The binder covers a patch of an SCP domain-containing protein where a strand offers backbone hydrogen bonds, with tryptophans, arginines and an aspartate close by. All structures here are predicted, and the outcomes come from computed assessments of their interfaces rather than from measurements.

Target sequence: MSDPSVTSAAPPAPSSNTPSIATSGSPSNTFAGMLNGVRADNGAESVSYDARLGTAARRHANDMAANNFFSHTGSDGSSGGDRITDAGYNWRTWGENIARGQQDERAVLNAWVNSPGHQRNNVNPRFEDFALAKADSNRGPYWVLLLAAEQ

Starting minibinder, 83 residues: MRKLTKEEKKELKKLTKAFVKYIKDRNAYDIYQFLEKESKREGVSKEALKIFEELTDEAKEILDKEGFNSVEKLQEVLDRIIK

Predicted starting complex, target first:
Amino acid sequence: MSDPSVTSAAPPAPSSNTPSIATSGSPSNTFAGMLNGVRADNGAESVSYDARLGTAARRHANDMAANNFFSHTGSDGSSGGDRITDAGYNWRTWGENIARGQQDERAVLNAWVNSPGHQRNNVNPRFEDFALAKADSNRGPYWVLLLAAEQ
Amino acid sequence: MRKLTKEEKKELKKLTKAFVKYIKDRNAYDIYQFLEKESKREGVSKEALKIFEELTDEAKEILDKEGFNSVEKLQEVLDRIIK
């Protein structure tokens, strides 16, 4: 069930994946569950999916896929903070992890966990919200993880 | 904010450059993680770190009003507030 080759094809998060009320930090095979498992192992509280961060993450993943680049700077010059602001999220703090080529959510999370800079974002205790986006391309998928907390 | 001494302004400008580099290296904005890292360096004034945190709060408000929140604009705004 937790086979890396299956996690990106993992169904929508368990029945509690509706983003109206904060997820309880359940240990599930969804990306939220896996991320929150990593956070718990490192003494950080769970993060909750936020649709505004989702809008910002999809924007950047789609930008990289459509315009064939791999950078935290958008094709319009935007930073992660700019994109989060543009999505209506008034951040106090934010972090962004990007990746290209990993075929599923478990693979991409594992890659970030094994990269110290990316792992610092994964487990930063000041973040409260997250979103993950994937954009497919003929060069493989692009991934964007946003983590943030509001003012 | 009280009037800054010439030495304090010099130290705050160094912190600005370091913070901008930190954001670029980490692709994250986290003033508290930055201040924690800087507080462990020898010769860094704890008072300057406290003032810097207040300046970044002010800078964030300015950037929000201007509608852009790029690292280049952050440095420009912080330099303006310090001077």
């Amino acid at each position: 069930m937790s086979d890396p080759s299956v996690t990106s094809a993992a169904p929508p998060a368990p029945s509690s994946n509706t983003p109206s009320i904060a997820t309880s930090g359940s240990p599930s095979n969804t990306f939220a569950g896996m991320l929150n498992g990593v956070r718990a192992d490192n003494g950080a509280e769970s993060v909750s999916y936020d649709a505004r961060l989702g809008t910002a993450a999809r924007r950047h993943a789609n930008d990289m896929a459509a315009n064939n680049f791999f950078s935290h700077t958008g094709s319009d010059g935007s930073s992660g903070g700019d994109r989060i602001t543009d999505a209506g999220y008034n951040w106090r703090t934010w972090g962004e992890n990007i990746a290209r080529g990993q075929q599923d959510e478990r693979a991409v999370l594992n890659a970030w966990v094994n990269s110290p800079g990316h792992q610092r974002n994964n487990v930063n205790p000041r973040f409260e919200d997250f979103a993950l986006a994937k954009a497919d391309s003929n060069r493989g998928p692009y991934w964007v993880l946003l983590l943030a907390a509001e003012q | 904010m009280r009037k800054l001494t010439k030495e304090e302004k010099k130290e705050l400008k160094k912190l600005t450059k370091a913070f901008v580099k930190y954001i670029k290296d980490r692709n994250a904005y986290d003033i508290y993680q930055f201040l924690e890292k800087e507080s462990k360096r020898e010769g860094v004034s704890k008072e300057a770190l406290k003032i810097f945190e207040e300046l970044t709060d002010e800078a964030k408000e300015i950037l929000d009003k201007e509608g852009f929140n790029s690292v280049e604009k952050l440095q420009e705004v912080l330099d303006r507030i310090i001077k």

At the start, the loop between the binder's first two helices lies along the target strand running from Arg92 to Glu96. Binder helices 1 and 2 meet target Arg120 and Arg126, helix 3 reaches target Trp91, and helix 4 begins beside target Asp82. Each step makes one or more replacements in the parent sequence, meaning the best-ranked binder so far.

What does Ala48Ser do in binder helix 3?

Result: It is predicted to impair binding and is not kept. Ala48 has no consistent contact with the target, yet the variant cannot be placed with confidence. The contacts do not explain this, though serine's lower preference for helices may matter.

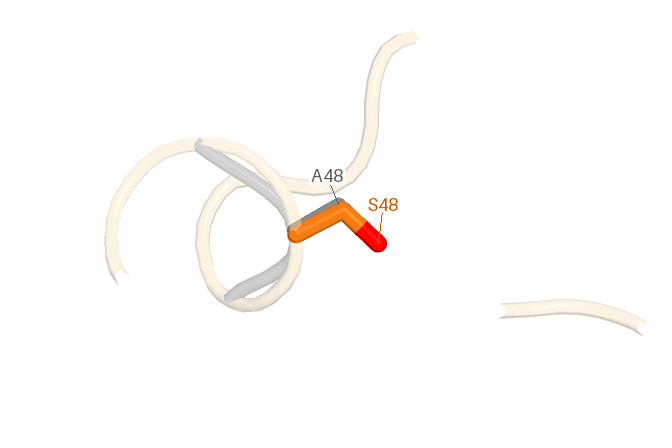
Ala48Ser is overlaid on the parent's pose, with the old side chain gray and the new one orange; target residues, blue in close-ups, are too distant to appear. The close-ups each come from a single predicted structure, whose polar contacts are dashed; only those that persist from model to model count as bonds in the text.

What happens with Asn27His in the binder's loop and Tyr32Gln in helix 2?

Result: The pair ranks higher and becomes the parent sequence. His27 keeps the backbone pairing with target Glu96 and still rests against target His72, though without asparagine's hydrogen bond to it. Gln32 lies against target Arg126, as tyrosine did. Elsewhere, binder Gln33 gains contact with target Arg120, while binder Asn69 loses its backbone hydrogen bonds to target Ser79 and Asp82. Helix 2 may sit better, but neither replacement can be credited alone.

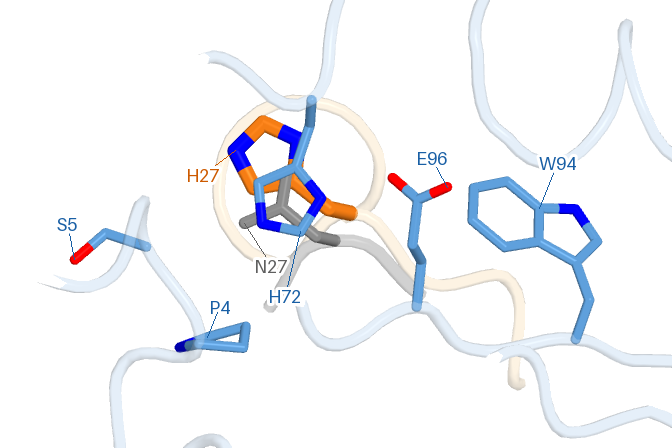
Asn27His is shown with target residues including His72, Trp94 and Glu96.

How does Lys60Phe fare in helix 3?

Result: Predicted binding is much weaker, so lysine stays. Binder Lys60 lies against target Trp91 and hydrogen-bonds to its backbone, whereas the variant has no reliable placement. Phenylalanine offers a nonpolar surface but no side-chain donor, which may account for the loss.

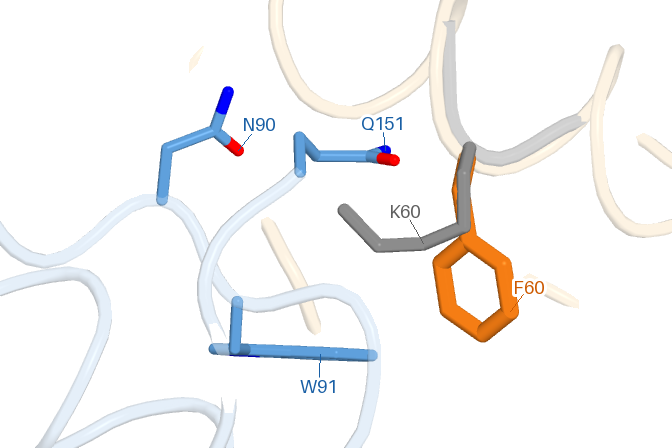
Lys60Phe is overlaid on the parent's pose beside target Asn90, Trp91 and Gln151.

What if Lys60Phe comes with Asn69His, in the loop before helix 4?

Result: The combination ranks far lower and is dropped. Binder Asn69 only grazes target Asp82 in the parent sequence, and the variant yields no dependable complex. Lys60Phe is already very damaging alone, so histidine's own effect is unclear.

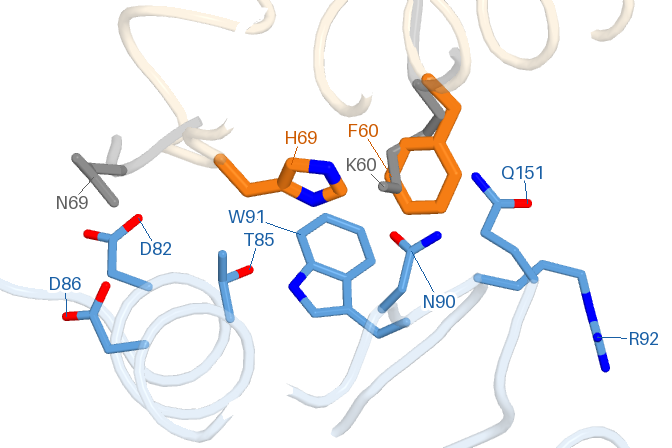
Asn69His and Lys60Phe are overlaid on the parent's pose near target Asp82, Asn90 and Trp91.

What comes of reversing the charge with Lys60Glu?

Result: This is predicted to be strongly deleterious and is not kept. The binder's position becomes uncertain. Glutamate's carboxylate cannot donate a hydrogen bond to the backbone of target Trp91, a shortcoming it shares with phenylalanine and a plausible cause.

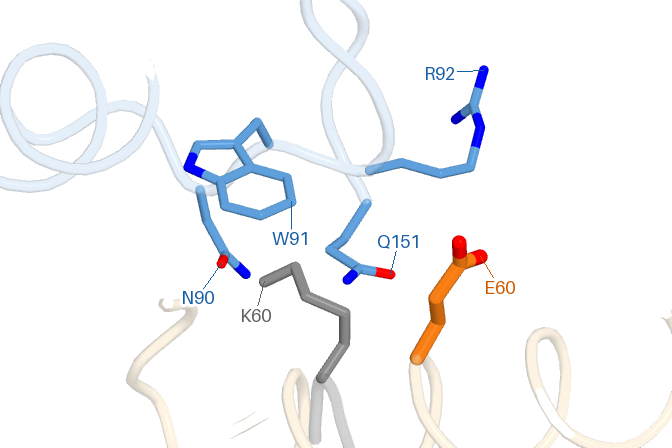
Lys60Glu is shown with target Asn90, Trp91, Arg92 and Gln151.

How do Gln33Phe in helix 2 and Lys60Gly in helix 3 perform together?

Result: They rank far below the parent sequence, which stands. Binder Gln33 had rested on target Arg120 and binder Lys60 on target Trp91, but no convincing arrangement now emerges. Glycine removes the side chain and may loosen the helix, although phenylalanine's share cannot be separated.

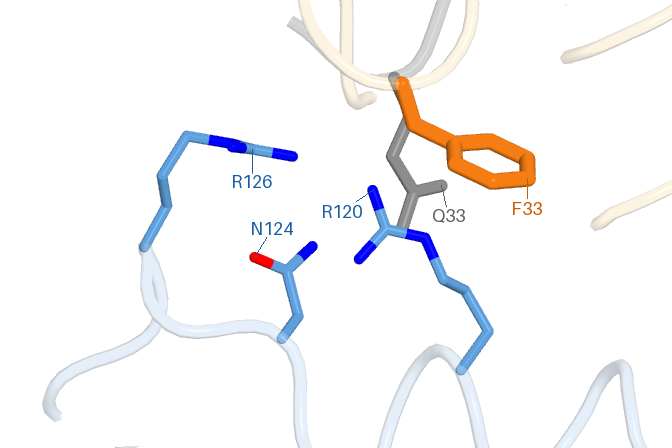
Gln33Phe is shown with target Arg120, Asn124 and Arg126.

What is the effect of Asn69Ser, just before helix 4?

Result: It is predicted to be very harmful, and asparagine stays. The variant cannot be placed reliably, which the faint contact between binder Asn69 and target Asp82 does not explain. Asparagine may help shape this loop in a way serine cannot.

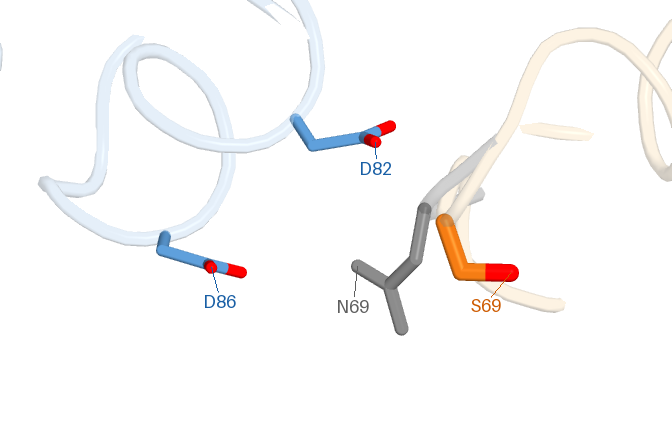
Asn69Ser is overlaid on the parent's pose near target Asp82 and Asp86.

And Asn69Asp at the same position?

Result: Predicted binding is weaker, so the parent sequence is unchanged. Aspartate has nearly the shape of asparagine and likewise only brushes target Asp82. Its negative charge may be unwelcome beside that acidic residue.

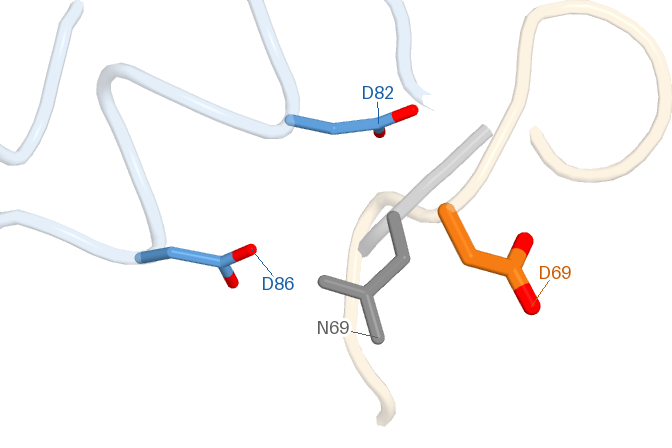
Asn69Asp is shown with target Asp82 and Asp86.

What follows from Asp30Glu in the binder's loop and Gln32His in helix 2?

Result: The pair is predicted to impair binding severely and is set aside. Binder Asp30 hydrogen-bonds to target Asn124 and forms a salt bridge with target Arg126, which binder Gln32 also touches. The variant has no trustworthy binding geometry. Glutamate keeps the charge but may reach too far for these partners; histidine could also contribute.

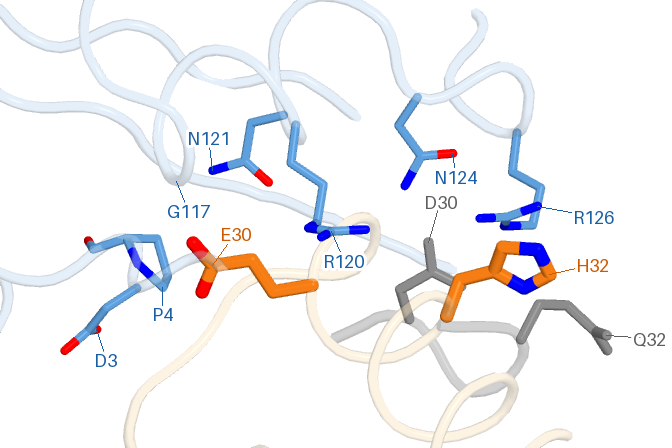
Asp30Glu and Gln32His are overlaid on the parent's pose near target Arg120, Asn121, Asn124 and Arg126.

How does the binder respond to Tyr29Val in its loop and Lys60Trp in helix 3?

Result: It ranks much lower, and neither replacement is kept. Binder Tyr29 nestles against target Trp91 and Trp94 while making backbone hydrogen bonds with target Thr93 and Trp94. The variant's placement is unresolved. Valine lacks the broad ring and tryptophan lacks lysine's flexible, charged tip, so either could upset the fit around target Trp91.

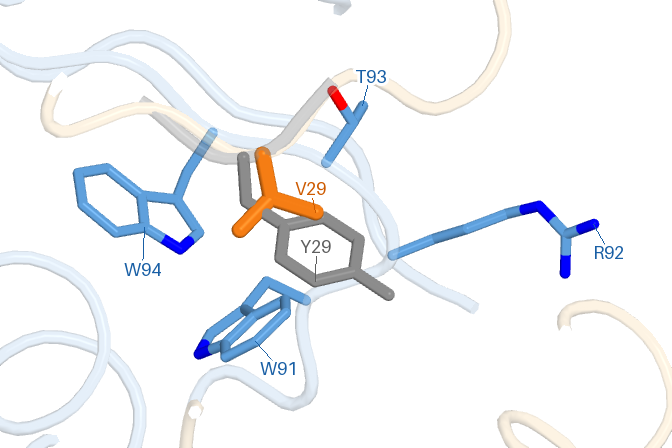
Tyr29Val is shown with target Trp91, Arg92, Thr93 and Trp94.

What does Arg26Asn do at the end of helix 1?

Result: It is predicted to improve binding and joins the parent sequence. Binder Arg26 held a positive charge close to target Arg120. Asparagine instead hydrogen-bonds to that arginine and adds a backbone hydrogen bond with target Asn121. Trading repulsion for a polar partner probably explains the gain, even though binder Ser70 loses its backbone hydrogen bond to target Asp82.

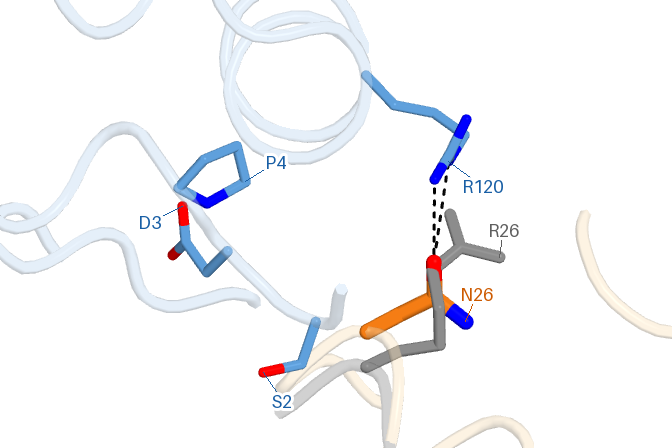
Arg26Asn is shown with target Ser2, Asp3, Pro4 and Arg120.

What about Asp30Gln in the loop with Ser70Lys in helix 4?

Result: Predicted binding is far weaker, and both are discarded. No clear docking position is found. Neutral glutamine cannot reproduce the salt bridge from binder Asp30 to target Arg126. That seems the likelier cause, since binder Ser70 only skims target Asp82, but the effects are not separated.

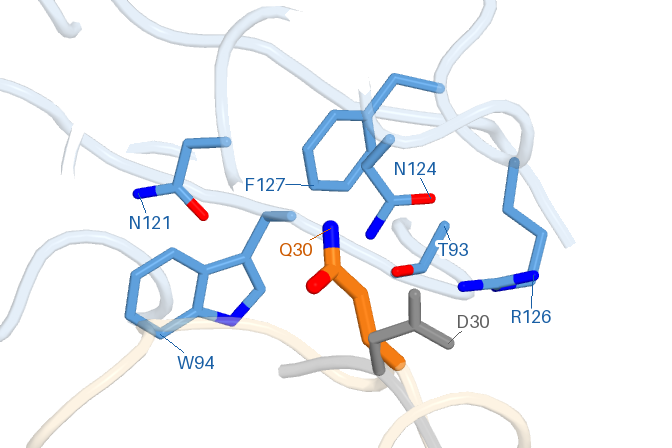
Asp30Gln is overlaid on the parent's pose near target Asn121, Asn124 and Arg126.

Where do Gln33Asp in helix 2 and Lys60Ile in helix 3 leave the design?

Result: It ranks far lower, so the parent sequence stands. Ile60 still touches target Trp91 but loses lysine's hydrogen bonds to target Asn90 and the Trp91 backbone, along with its contact with target Gln151. Asp33 gives up glutamine's contact with target Arg120 and hardly reaches target Arg126, while binder Lys37 now brings a like charge near Arg120. Both sites may contribute to the decline.

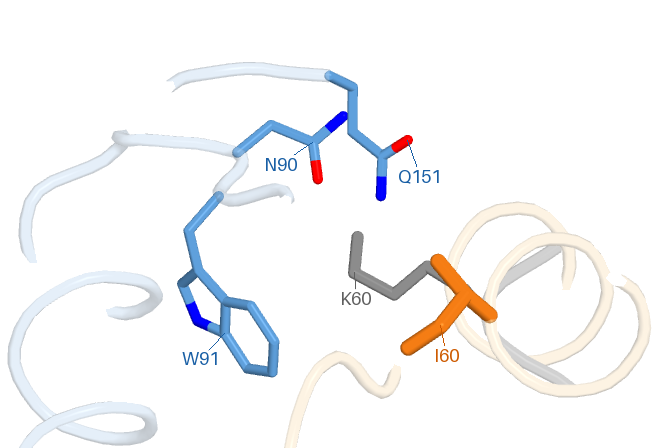
Lys60Ile is shown with target Asn90, Trp91 and Gln151.

What happens when Ile23Glu in helix 1 accompanies His27Phe in the loop?

Result: The step is predicted to be highly deleterious and is not carried forward. Binder Ile23 had lightly touched target Trp94, while binder His27 met target His72 and paired with the Glu96 backbone. The new complex is too uncertain to interpret. A charge in place of isoleucine could disturb the helix's packing, or phenylalanine could fit poorly beside His72.

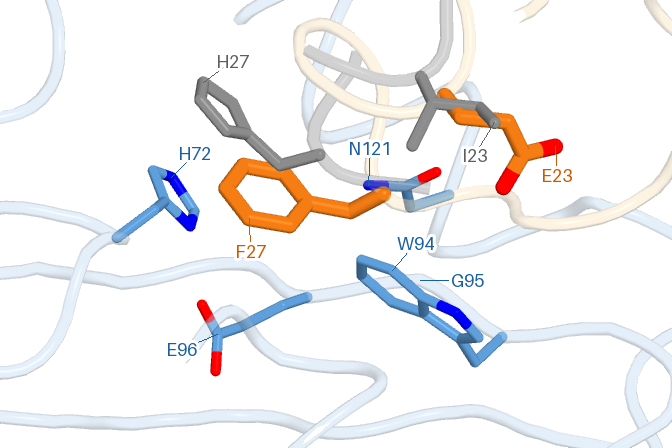
His27Phe and Ile23Glu are overlaid on the parent's pose near target His72, Trp94 and Glu96.

How do the loop replacements Ala28Val and Asp30Ala fare?

Result: Together they are predicted to be very harmful, and neither is kept. The binder finds no dependable position. Alanine at position 30 cannot make aspartate's bonds to target Asn124 and Arg126. Binder Ala28 sits just within reach of target Trp94, Gly95 and Asn121, where a branched valine might also crowd the strand.

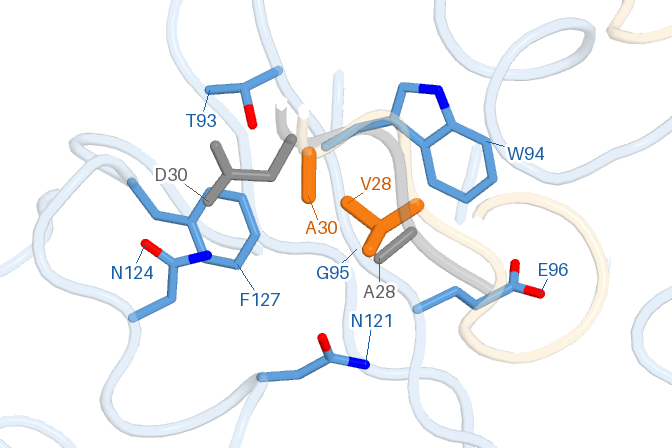
Asp30Ala and Ala28Val are overlaid on the parent's pose near target Trp94, Gly95, Asn121 and Asn124.

What do Asn26Tyr in helix 1 and Gln32Tyr in helix 2 bring?

Result: The variant ranks lower and is dropped. Tyr26 leans on target Arg120 but lacks asparagine's hydrogen bonds with that residue and target Asn121. Tyr32 contacts target Arg126 as glutamine does. The lost bonds suggest position 26 as the cause, without isolating it.

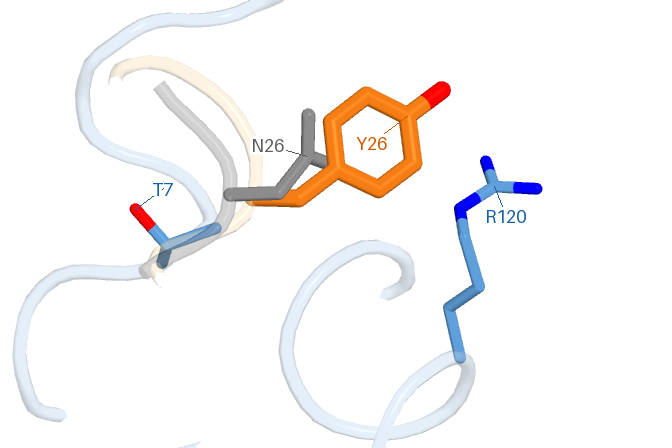
Asn26Tyr is shown with target Thr7 and Arg120.

What do Gln33Tyr in helix 2 and Ser70Tyr in helix 4 bring?

Result: The pair is predicted to be beneficial and enters the parent sequence. Tyr33 maintains the contact with target Arg120, and its ring may suit arginine's flat, charged end. Where serine only skimmed target Asp82, Tyr70 makes a backbone hydrogen bond to it and also lies against target Trp91. Added aromatic packing is a plausible reason, though the credit cannot be divided.

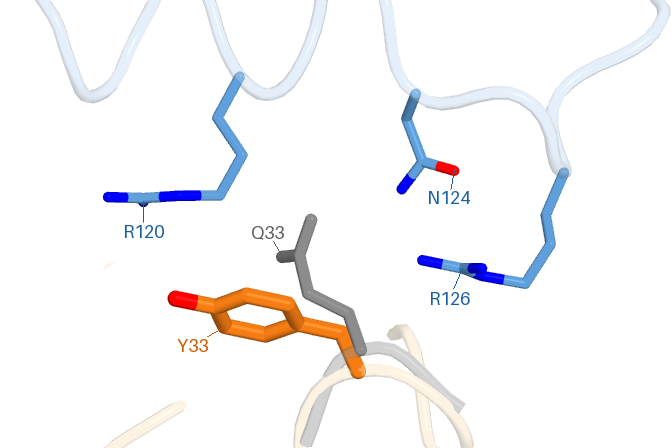
Gln33Tyr is shown with target Arg120, Asn124 and Arg126.

What is the effect of His27Lys in the binder's loop?

Result: Predicted binding is much weaker, so histidine stays. Lysine keeps both the contact with target His72 and the backbone pairing with target Glu96, so the contacts leave the drop unexplained. A long, charged chain may suit this site less well than compact histidine or asparagine.

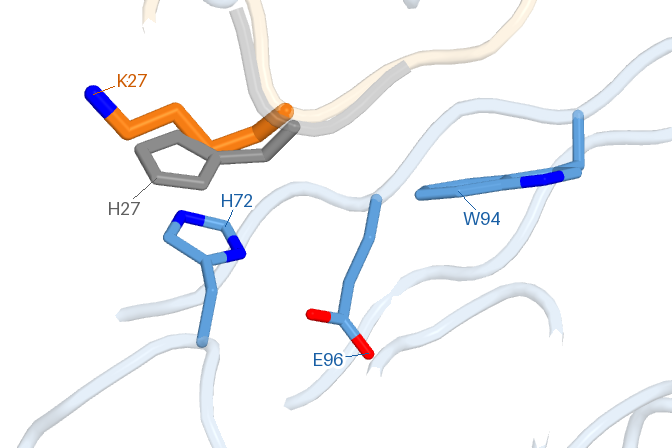
His27Lys is shown with target His72, Trp94 and Glu96.

Which design ranks highest overall?

It carries Arg26Asn, Asn27His, Tyr32Gln, Gln33Tyr and Ser70Tyr, ranks far above the start, and has a confidently predicted interface.

Final sequence: MRKLTKEEKKELKKLTKAFVKYIKDNHAYDIQYFLEKESKREGVSKEALKIFEELTDEAKEILDKEGFNYVEKLQEVLDRIIK

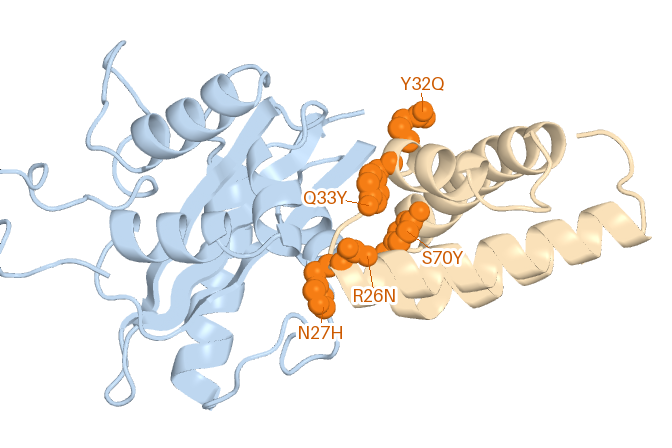
The whole final complex shows the target in pale blue and the binder in pale orange, with side chains that differ from the start as orange spheres.

What does this target want from a binder?

The predictions favor a binder loop that pairs its backbone with target Trp94 and Glu96. That loop carries histidine at 27 against target His72, tyrosine at 29 across target Trp91 and Trp94, and a short acidic side chain, Asp30, for target Asn124 and Arg126. Support for Tyr29 and Asp30 comes from their contacts and from paired replacements only. At binder position 60, the predictions favor lysine, which combines packing against target Trp91 with hydrogen bonding to its backbone and to target Asn90.

Around this core, they favor a neutral hydrogen-bonding asparagine at 26 facing target Arg120, and asparagine at 69 near target Asp82. Glutamine at 32 and tyrosines at 33 and 70, each introduced as part of a pair, cover target Arg126, Arg120 and Trp91 respectively. The predictions argue against placing like charges beside target Arg120 or Asp82, putting lysine at 27 or serine at 48 or 69, and giving up the polar contacts of binder Asp30 and Lys60.